Our target was the 24 kDa subunit of NADH dehydrogenase (ubiquinone), from a bacterium of the Terrabacteria group.

Target sequence: MVEEIVNRHGIAEDKLMPILLDIQNSNDKHYLSEDDLKQVSKLLGIPESRVYSVATFYSFFSLQPRGKYIVQICDNAPCIVNGAYNVIDDFRHILGIDMGQTTSDGLFTLEYSSCLGCCSHAPAARIAGELYGDLDSEKIKSILSDLRRR

Starting binder, a minibinder of 79 residues: SLEIIIKHYLRKKEKLKEAKDMLKFNKRLLKRMKRRGDSKENIRYIKKFIRITYRKIRSAKEDIKYFKKEIKKMIKKLA

This is the structural model for those sequences.
């Protein structure tokens, strides 16, 4: 499959990004595995570090299957300074994962996001597509518990 | 706390470095494609990635400026 996609685009460094997009889109879970990246590196003759840096730089690439529910926290400086760092720490502690990771049960992914448009209601997050403001540890536990029961 | 804000400031500086490196890579690819006489469609595709990277650089620079200002305020309060 990876070899087919590379052959279709051609063996050239400038084909790296369209090749990675096609590989990700052909995956049922829409991610790039470590084996995919190694195969692209081998077939294109590009260092693994370059393939990895491209795959981690653009937000439309994912290196892991994403969880059922996505938790997004703004990493813009005004949001961070106004309390988002507390929310980041609360989610990390309660879910037992770092930013960019998915819980072992496949339910939750933590990720950074660009501005959510609600910095005045910090600490805030987008959870499963919905915006929540004025978050604290107890509200976070309640929201996550409700989602786990579904 | 000051330590957590410094951590996020340093993360943003690393993000800026990554974005500048990616811009160099994409510009090199664009030059190669233009020399080869690649299709207008393929060149437009790479230019899209270059635009995304410029936006990331500008956003990171603005955030770094904001963090510096806030860190200075926090240090002044401790004195």
């Amino acid at each position: 499959m990876v070899e087919e996609i590379v052959n279709r685009h051609g063996i050239a460094e400038d084909k790296l990004m369209p090749i990675l997009l096609d590989i990700q889109n052909s995956n049922d879970k829409h991610y790039l595995s470590e084996d995919d990246l190694k195969q692209v590196s081998k077939l294109l003759g590009i260092p693994e570090s370059r393939v990895y840096s491209v795959a981690t730089f653009y937000s439309f690439f994912s290196l892991q299957p994403r969880g059922k529910y996505i938790v997004q926290i703004c990493d813009n400086a005004p949001c961070i300074v106004n309390g988002a760092y507390n929310v980041i720490d609360d989610f990390r502690h309660i879910l037992g994962i770092d930013m960019g990771q998915t819980t072992s049960d496949g339910l939750f992914t933590l990720e950074y996001s660009s501005c959510l448009g609600c910095c005045s209601h910090a600490p805030a997050a987008r959870i499963a597509g919905e915006l929540y403001g004025d978050l604290d540890s107890e509200k976070i536990k309640s929201i996550l518990s409700d989602l786990r029961r579904r | 706390s000051l330590e957590i804000i410094i951590k996020h400031y340093l993360r943003k500086k690393e993000k800026l470095k990554e974005a500048k490196d990616m811009l160099k890579f994409n510009k090199r690819l664009l030059k190669r494609m233009k020399r080869r006489g690649d299709s207008k469609e393929n060149i437009r595709y790479i230019k899209k990635f270059i635009r995304i990277t410029y936006r990331k650089i500008r956003s990171a620079k603005e955030d770094i400026k904001y963090f510096k200002k806030e860190i200075k305020k926090m240090i002044k309060k401790l004195a």

The site was long and mostly helical. At one end, the target offered the charged E13, D14 and R50. In the middle lay its M17, F57, Y58 and F60, and at the other end, beside D75, a largely hydrophobic patch of A77, P78, I80, V81 and Y85. The binder laid two helices along this surface.

All structures and outcomes here were computed, not measured, with each effect coming from a comparison of predicted interfaces. Every design was made from, and compared with, the best one so far, which we will call the template.

## Design 1

With E18M/Y66M/E70W, predicted affinity fell far below the template's. No reliable pose emerged, so we had only the old contacts to go on. On the binder's second helix, Y66 had covered the target's A77, P78 and V81, and E70 had rested against V81, while binder E18 had only grazed target F57. Losing the broad tyrosine ring may have hurt, as may adding a bulky tryptophan next to it.

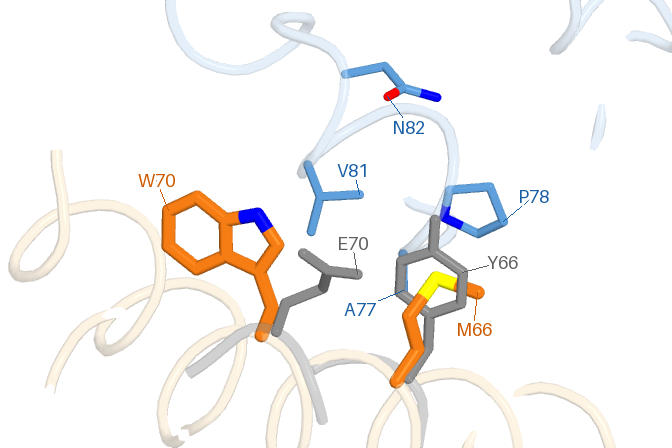
Binder edits Y66M/E70W near target A77, P78, V81 and N82, with old side chains in gray, new ones in orange and target residues in blue. The close-ups each come from a single predicted structure, whose polar contacts are dashed; a bond that most other predictions lack is treated as absent in the text.

## Design 2

For H8Y/R36K/N42Y, the predicted consequence was a gain in binding. On the first helix, H8 had touched only the target's I80, whereas tyrosine also reached its Y85, I88 and Y112. On the second, N42 had hardly met target K15; tyrosine lay against the target's K15 and P18 and hydrogen-bonded to its H9. Binder position 36 kept its salt bridge to target D14. The larger rings plausibly buried more surface, though neither was tested alone. All three edits entered the template.

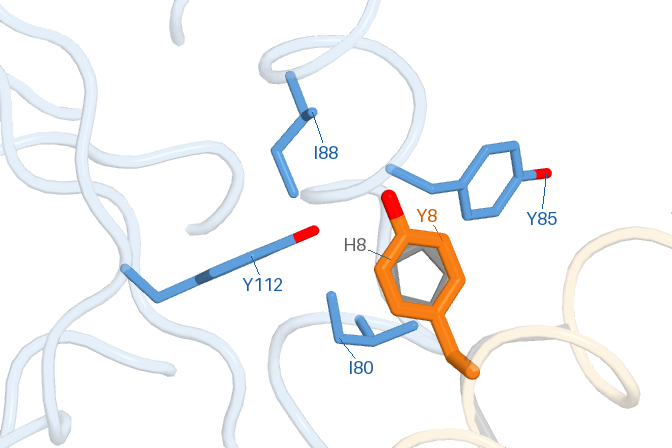
Binder edit H8Y with target I80, Y85, I88 and Y112.

## Design 3

Introduced into the template, E18D/F25M/T53A produced essentially no change in predicted binding. Binder F25 had contacted the target's E13, R50 and V54, and methionine kept only R50. Alanine at 53 gave up a hydrogen bond to target Y58, while aspartate at 18 stayed as marginal as the glutamate. A new bond from the backbone of binder F49 to target Y58 may have compensated. The template stayed.

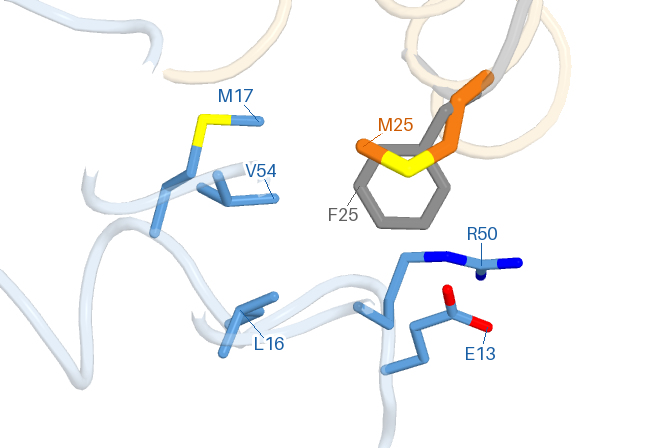
Binder edit F25M with target E13, L16, M17, R50 and V54.

## Design 4

Y42S/K56Y was a predicted loss for binding. Serine at 42 hydrogen-bonded to target K15 but surrendered the ring's packing and its bond to target H9. Tyrosine at 56 contacted target S114 instead of F57, on which the lysine had lain. Each edit thus removed packing, and either could have been responsible.

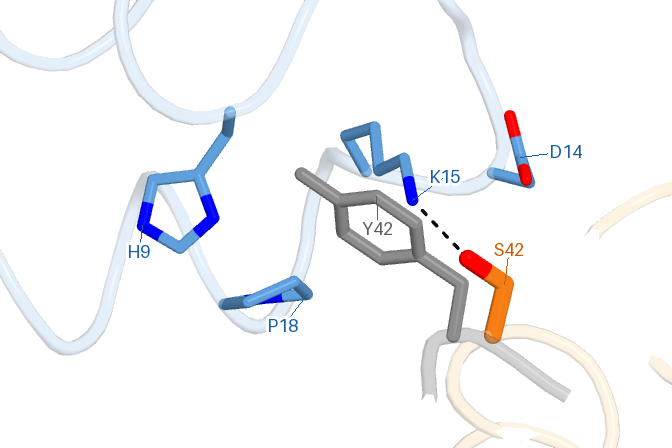
Binder edit Y42S with target H9, D14, K15 and P18.

## Design 5

After I5D/R11Q/Y66N, predicted affinity dropped steeply. The complex could not be modelled with confidence. In the template, binder I5 had sat against the target's V81 and Y85, R11 had formed a salt bridge with its D75, and Y66 had covered its A77, P78 and V81. Putting polar groups against hydrophobic surface while removing a charge pair probably undermined this whole end of the interface.

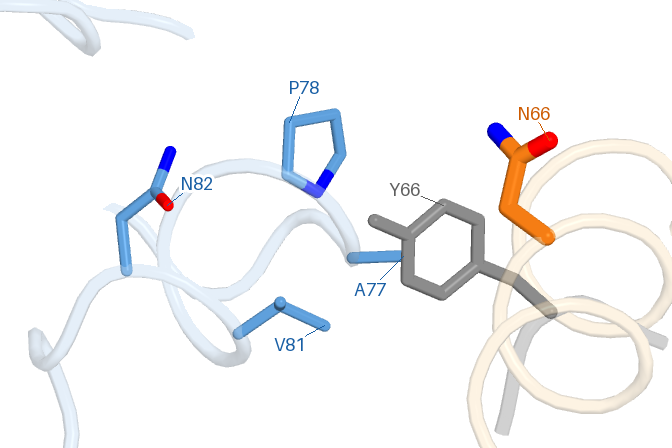
Binder edit Y66N with target A77, P78, V81 and N82.

## Design 6

I5Y/A19V brought a large loss in predicted binding. The binder shifted on the target. Tyrosine at 5 held on to target V81 but lost Y85, and valine at 19 lacked the alanine's contact with target F57. The binder's S1 also lost its backbone hydrogen bond to target Y85. Both side chains had grown, so one or both may have been too large for the original seating.

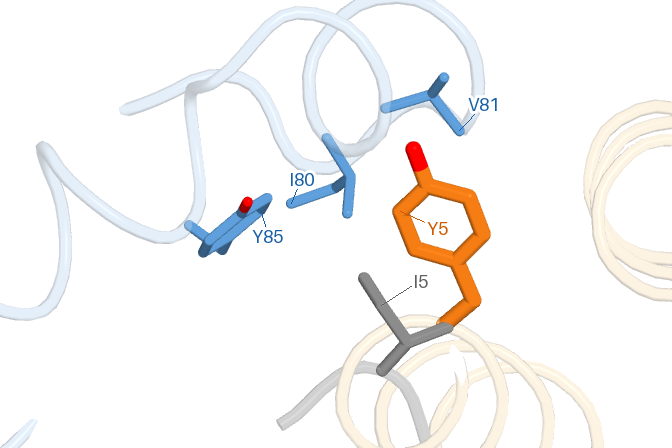
Binder edit I5Y with target I80, V81 and Y85.

## Design 7

Placed in the template, F25H/F49M left predicted binding about where it was. Histidine at 25 retained the target's E13 and R50 but not V54. Methionine at 49 met the same target residues as phenylalanine had, M17, Y58 and F60, suggesting that a flexible hydrophobic chain could stand in for the ring. Neither edit was kept here.

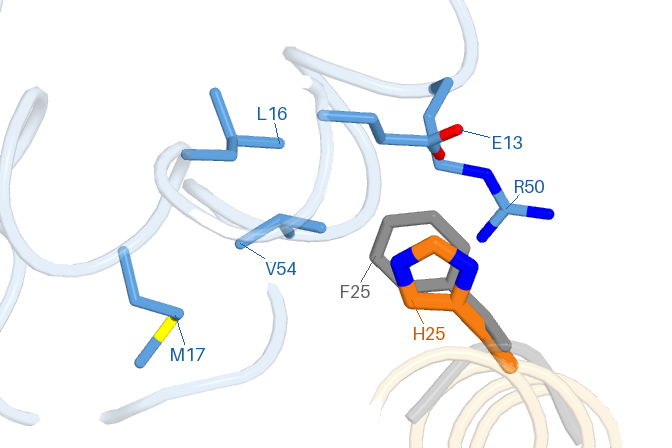
Binder edit F25H with target E13, L16, M17, R50 and V54.

## Design 8

I5V/A19W/D63Y was a severe predicted loss. No dependable pose was found. Binder D63 had nestled against the target's N76 and A77, hydrogen-bonding to the backbone of A77, an arrangement the much longer tyrosine was unlikely to preserve. Valine trimmed the side chain facing the target's V81 and Y85, and tryptophan put great bulk where alanine had met its F57. The three effects could not be separated.

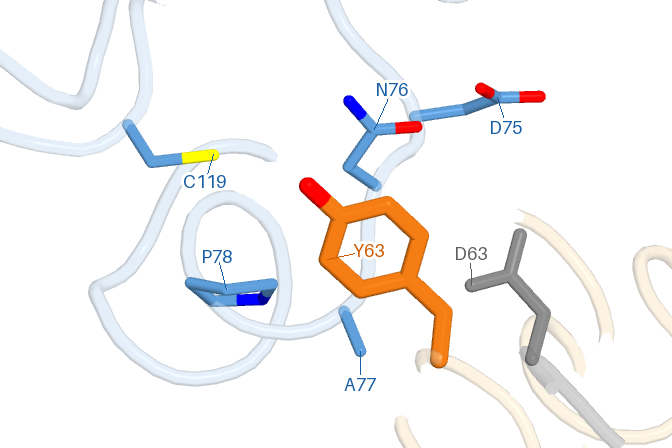
Binder edit D63Y with target D75, N76, A77, P78 and C119.

## Design 9

With A19L/Y45A/F49E, predicted affinity diminished. Leucine at 19, like valine earlier, made no stable contact with the target. Alanine at 45 lost the tyrosine's packing against the target's P18 and L21. Glutamate at 49 stayed against the target's Y58 and F60 and gained hydrogen bonds to its S59, but let go of its M17. The new polar contacts apparently did not repay the lost hydrophobic ones.

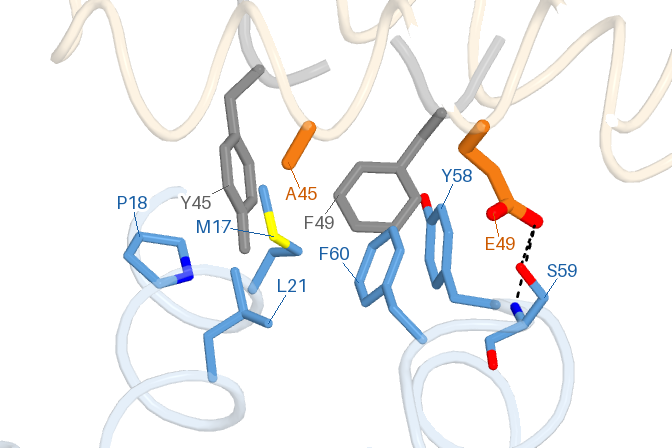
Binder edits F49E/Y45A with target M17, P18, L21, Y58, S59 and F60.

## Design 10

R28Q/D38E made no real difference to the predicted binding. Binder R28 had paired with target E13 while sitting near the like-charged target R50, so glutamine removed an attraction and a repulsion together. In the binder's loop, glutamate at 38 behaved as aspartate had, pairing with target K15 while close to the negative target D14. We stayed with the template.

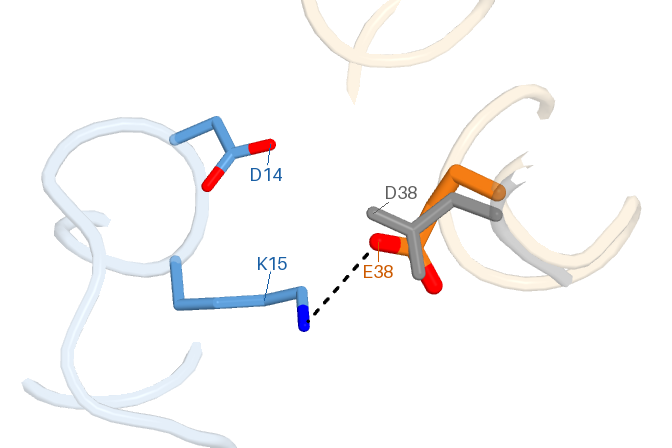
Binder edit D38E with target D14 and K15.

## Design 11

On the template, E18M/T53L produced a loss in predicted binding. Both new side chains lay against target F57, but leucine could not make the threonine's hydrogen bond to target Y58. That alone was a poor explanation, since alanine had also dropped the bond in design 3 without a net cost. Added bulk may have disturbed the fit, as the binder's R28 and L29 both lost contact with target E13.

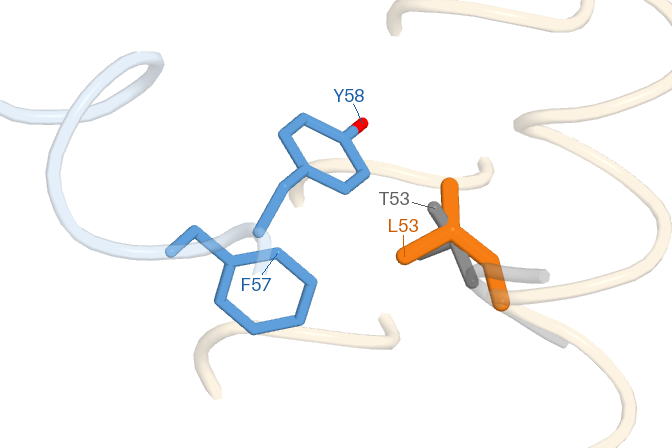
Binder edit T53L with target F57 and Y58.

## Design 12

S1I/K56V was predicted to be neutral for binding. At the binder's N-terminus, isoleucine exchanged a backbone hydrogen bond to target Y85 for packing against it. Valine at 56 stayed on target F57, so the lysine's charge seemed dispensable. The binder's K15 and E18 also came to touch F57, without net benefit, and the template was unchanged.

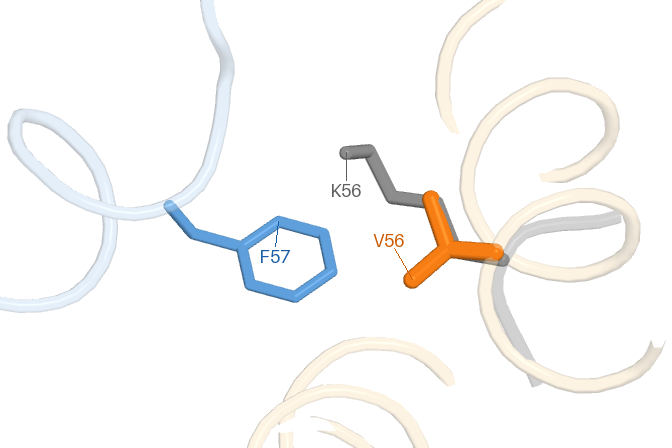
Binder edit K56V with target F57.

## Design 13

With L29F/K36R/I46F, predicted affinity held at the template's level. Both phenylalanines gained packing against target M17, and arginine at 36 kept the salt bridge to target D14. Meanwhile, binder Y42 lost its bond to target H9, and binder Y45 lost target L21. The rings seemed to trade contacts rather than add them, and none of these edits was retained.

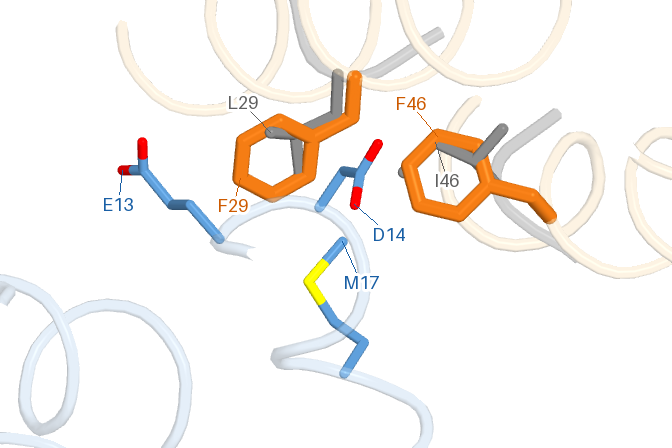
Binder edits L29F/I46F with target E13, D14 and M17.

## Design 14

K20L/T53D/E70Y brought a gain in predicted binding. Aspartate at 53 kept the hydrogen bond to target Y58, whose hydroxyl is a natural donor to a carboxylate, though the packing on target F57 went. Tyrosine replaced glutamate against target V81, perhaps a better match for that nonpolar side chain. Binder position 20 had no lasting target contact before or after. The credit could not be divided, and all three edits joined the template.

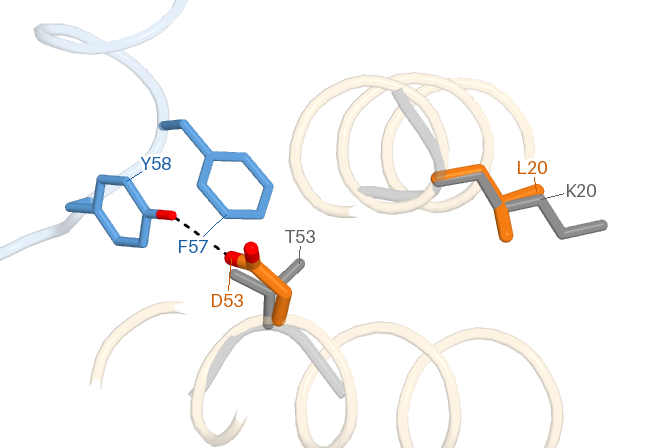
Binder edits T53D/K20L with target F57 and Y58.

## Design 15

Introduced into this new template, L29N/F49M improved predicted binding. Asparagine at 29 kept the leucine's contact with target D14 but not with E13, and a polar group may have suited that charged surface. Methionine again preserved contact with the target's M17, Y58 and F60, and binder F25 regained target V54. The contacts did not clearly explain the gain, and F49M had been part of a neutral design earlier. Both edits were carried forward.

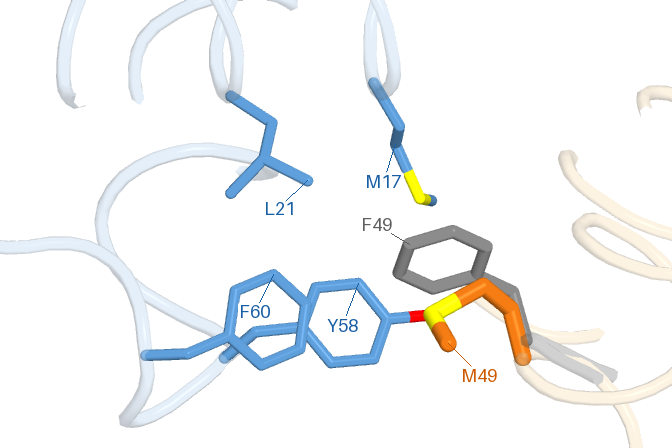
Binder edit F49M with target M17, L21, Y58 and F60.

## Design 16

A19G/M33L/I46A was neutral for predicted binding. Glycine at 19 only brushed target F57, yet was tolerated, unlike the larger residues in their respective designs. Leucine at 33 rested on target D14 as methionine had, and binder position 46 made no consistent target contact in either form. The template stood.

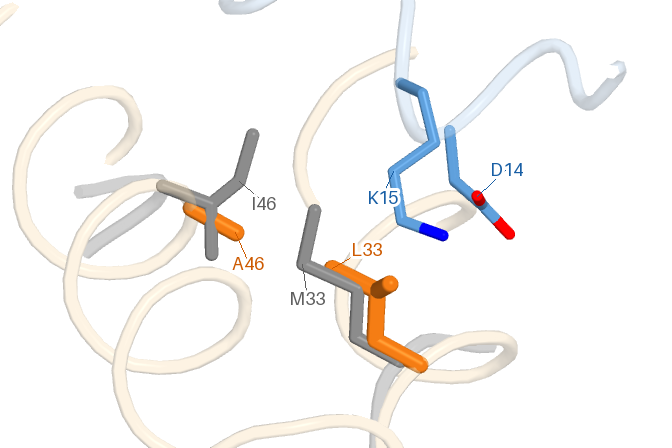
Binder edits M33L/I46A with target D14 and K15.

## Design 17

With I4A/K15R, predicted affinity was about that of the template. Alanine at 4 still touched target Y85, suggesting that little bulk was needed there. The binder's K15 had made no persistent contact, whereas arginine lay along target F57 and hydrogen-bonded to its backbone. Binder M49 lost target Y58, however, which may have offset this. The edits were not kept.

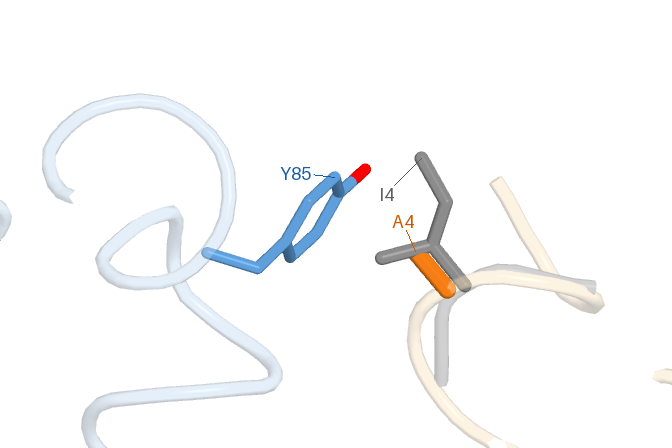
Binder edit I4A with target Y85.

## What the target asked of a binder

The best overall was design 15, carrying H8Y/K20L/L29N/R36K/N42Y/F49M/T53D/E70Y. Its interface was modelled with confidence, and it was predicted to bind far better than the starting binder.

Final sequence: SLEIIIKYYLRKKEKLKEALDMLKFNKRNLKRMKRKGDSKEYIRYIKKMIRIDYRKIRSAKEDIKYFKKYIKKMIKKLA

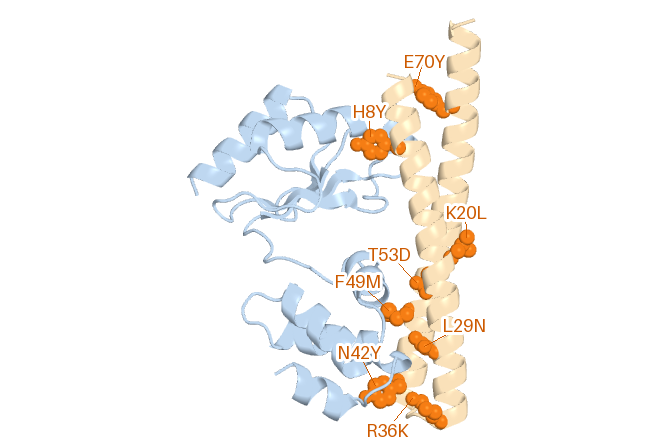
The final complex, with the target in pale blue, the binder in pale orange and side chains that differ from the start as orange spheres.

Because edits always came in groups, the lessons were inferences. Over the target's patch from A77 to Y85, the predictions favored isoleucine at binder position 5 and aromatic rings at 8, 66 and 70, specifically tyrosines, alongside the untested F67. Nearby, the binder's R11 and K12 paired with target D75, and its D63 bonded to the target backbone. Every design that altered binder I5, Y66 or D63 fared far worse.

Around the target's F57 and Y58, the predictions favored a small residue at binder position 19, a hydrophobic methionine or phenylalanine at 49, and a compact side chain at 53, with aspartate in the best design. The binder's M22 and N26, never edited, supplied packing and a hydrogen bond there. Near target P18, the favored designs had tyrosines at 42 and 45. The charged surface around the target's E13 and D14 was more forgiving, accepting varied side chains at binder positions 25, 28, 29 and 33, and either lysine or arginine at 36.

The predictions argued against anything larger than alanine at binder position 19, against crowding target F57, and against exchanging broad hydrophobic packing for small or charged side chains, even when these made new hydrogen bonds.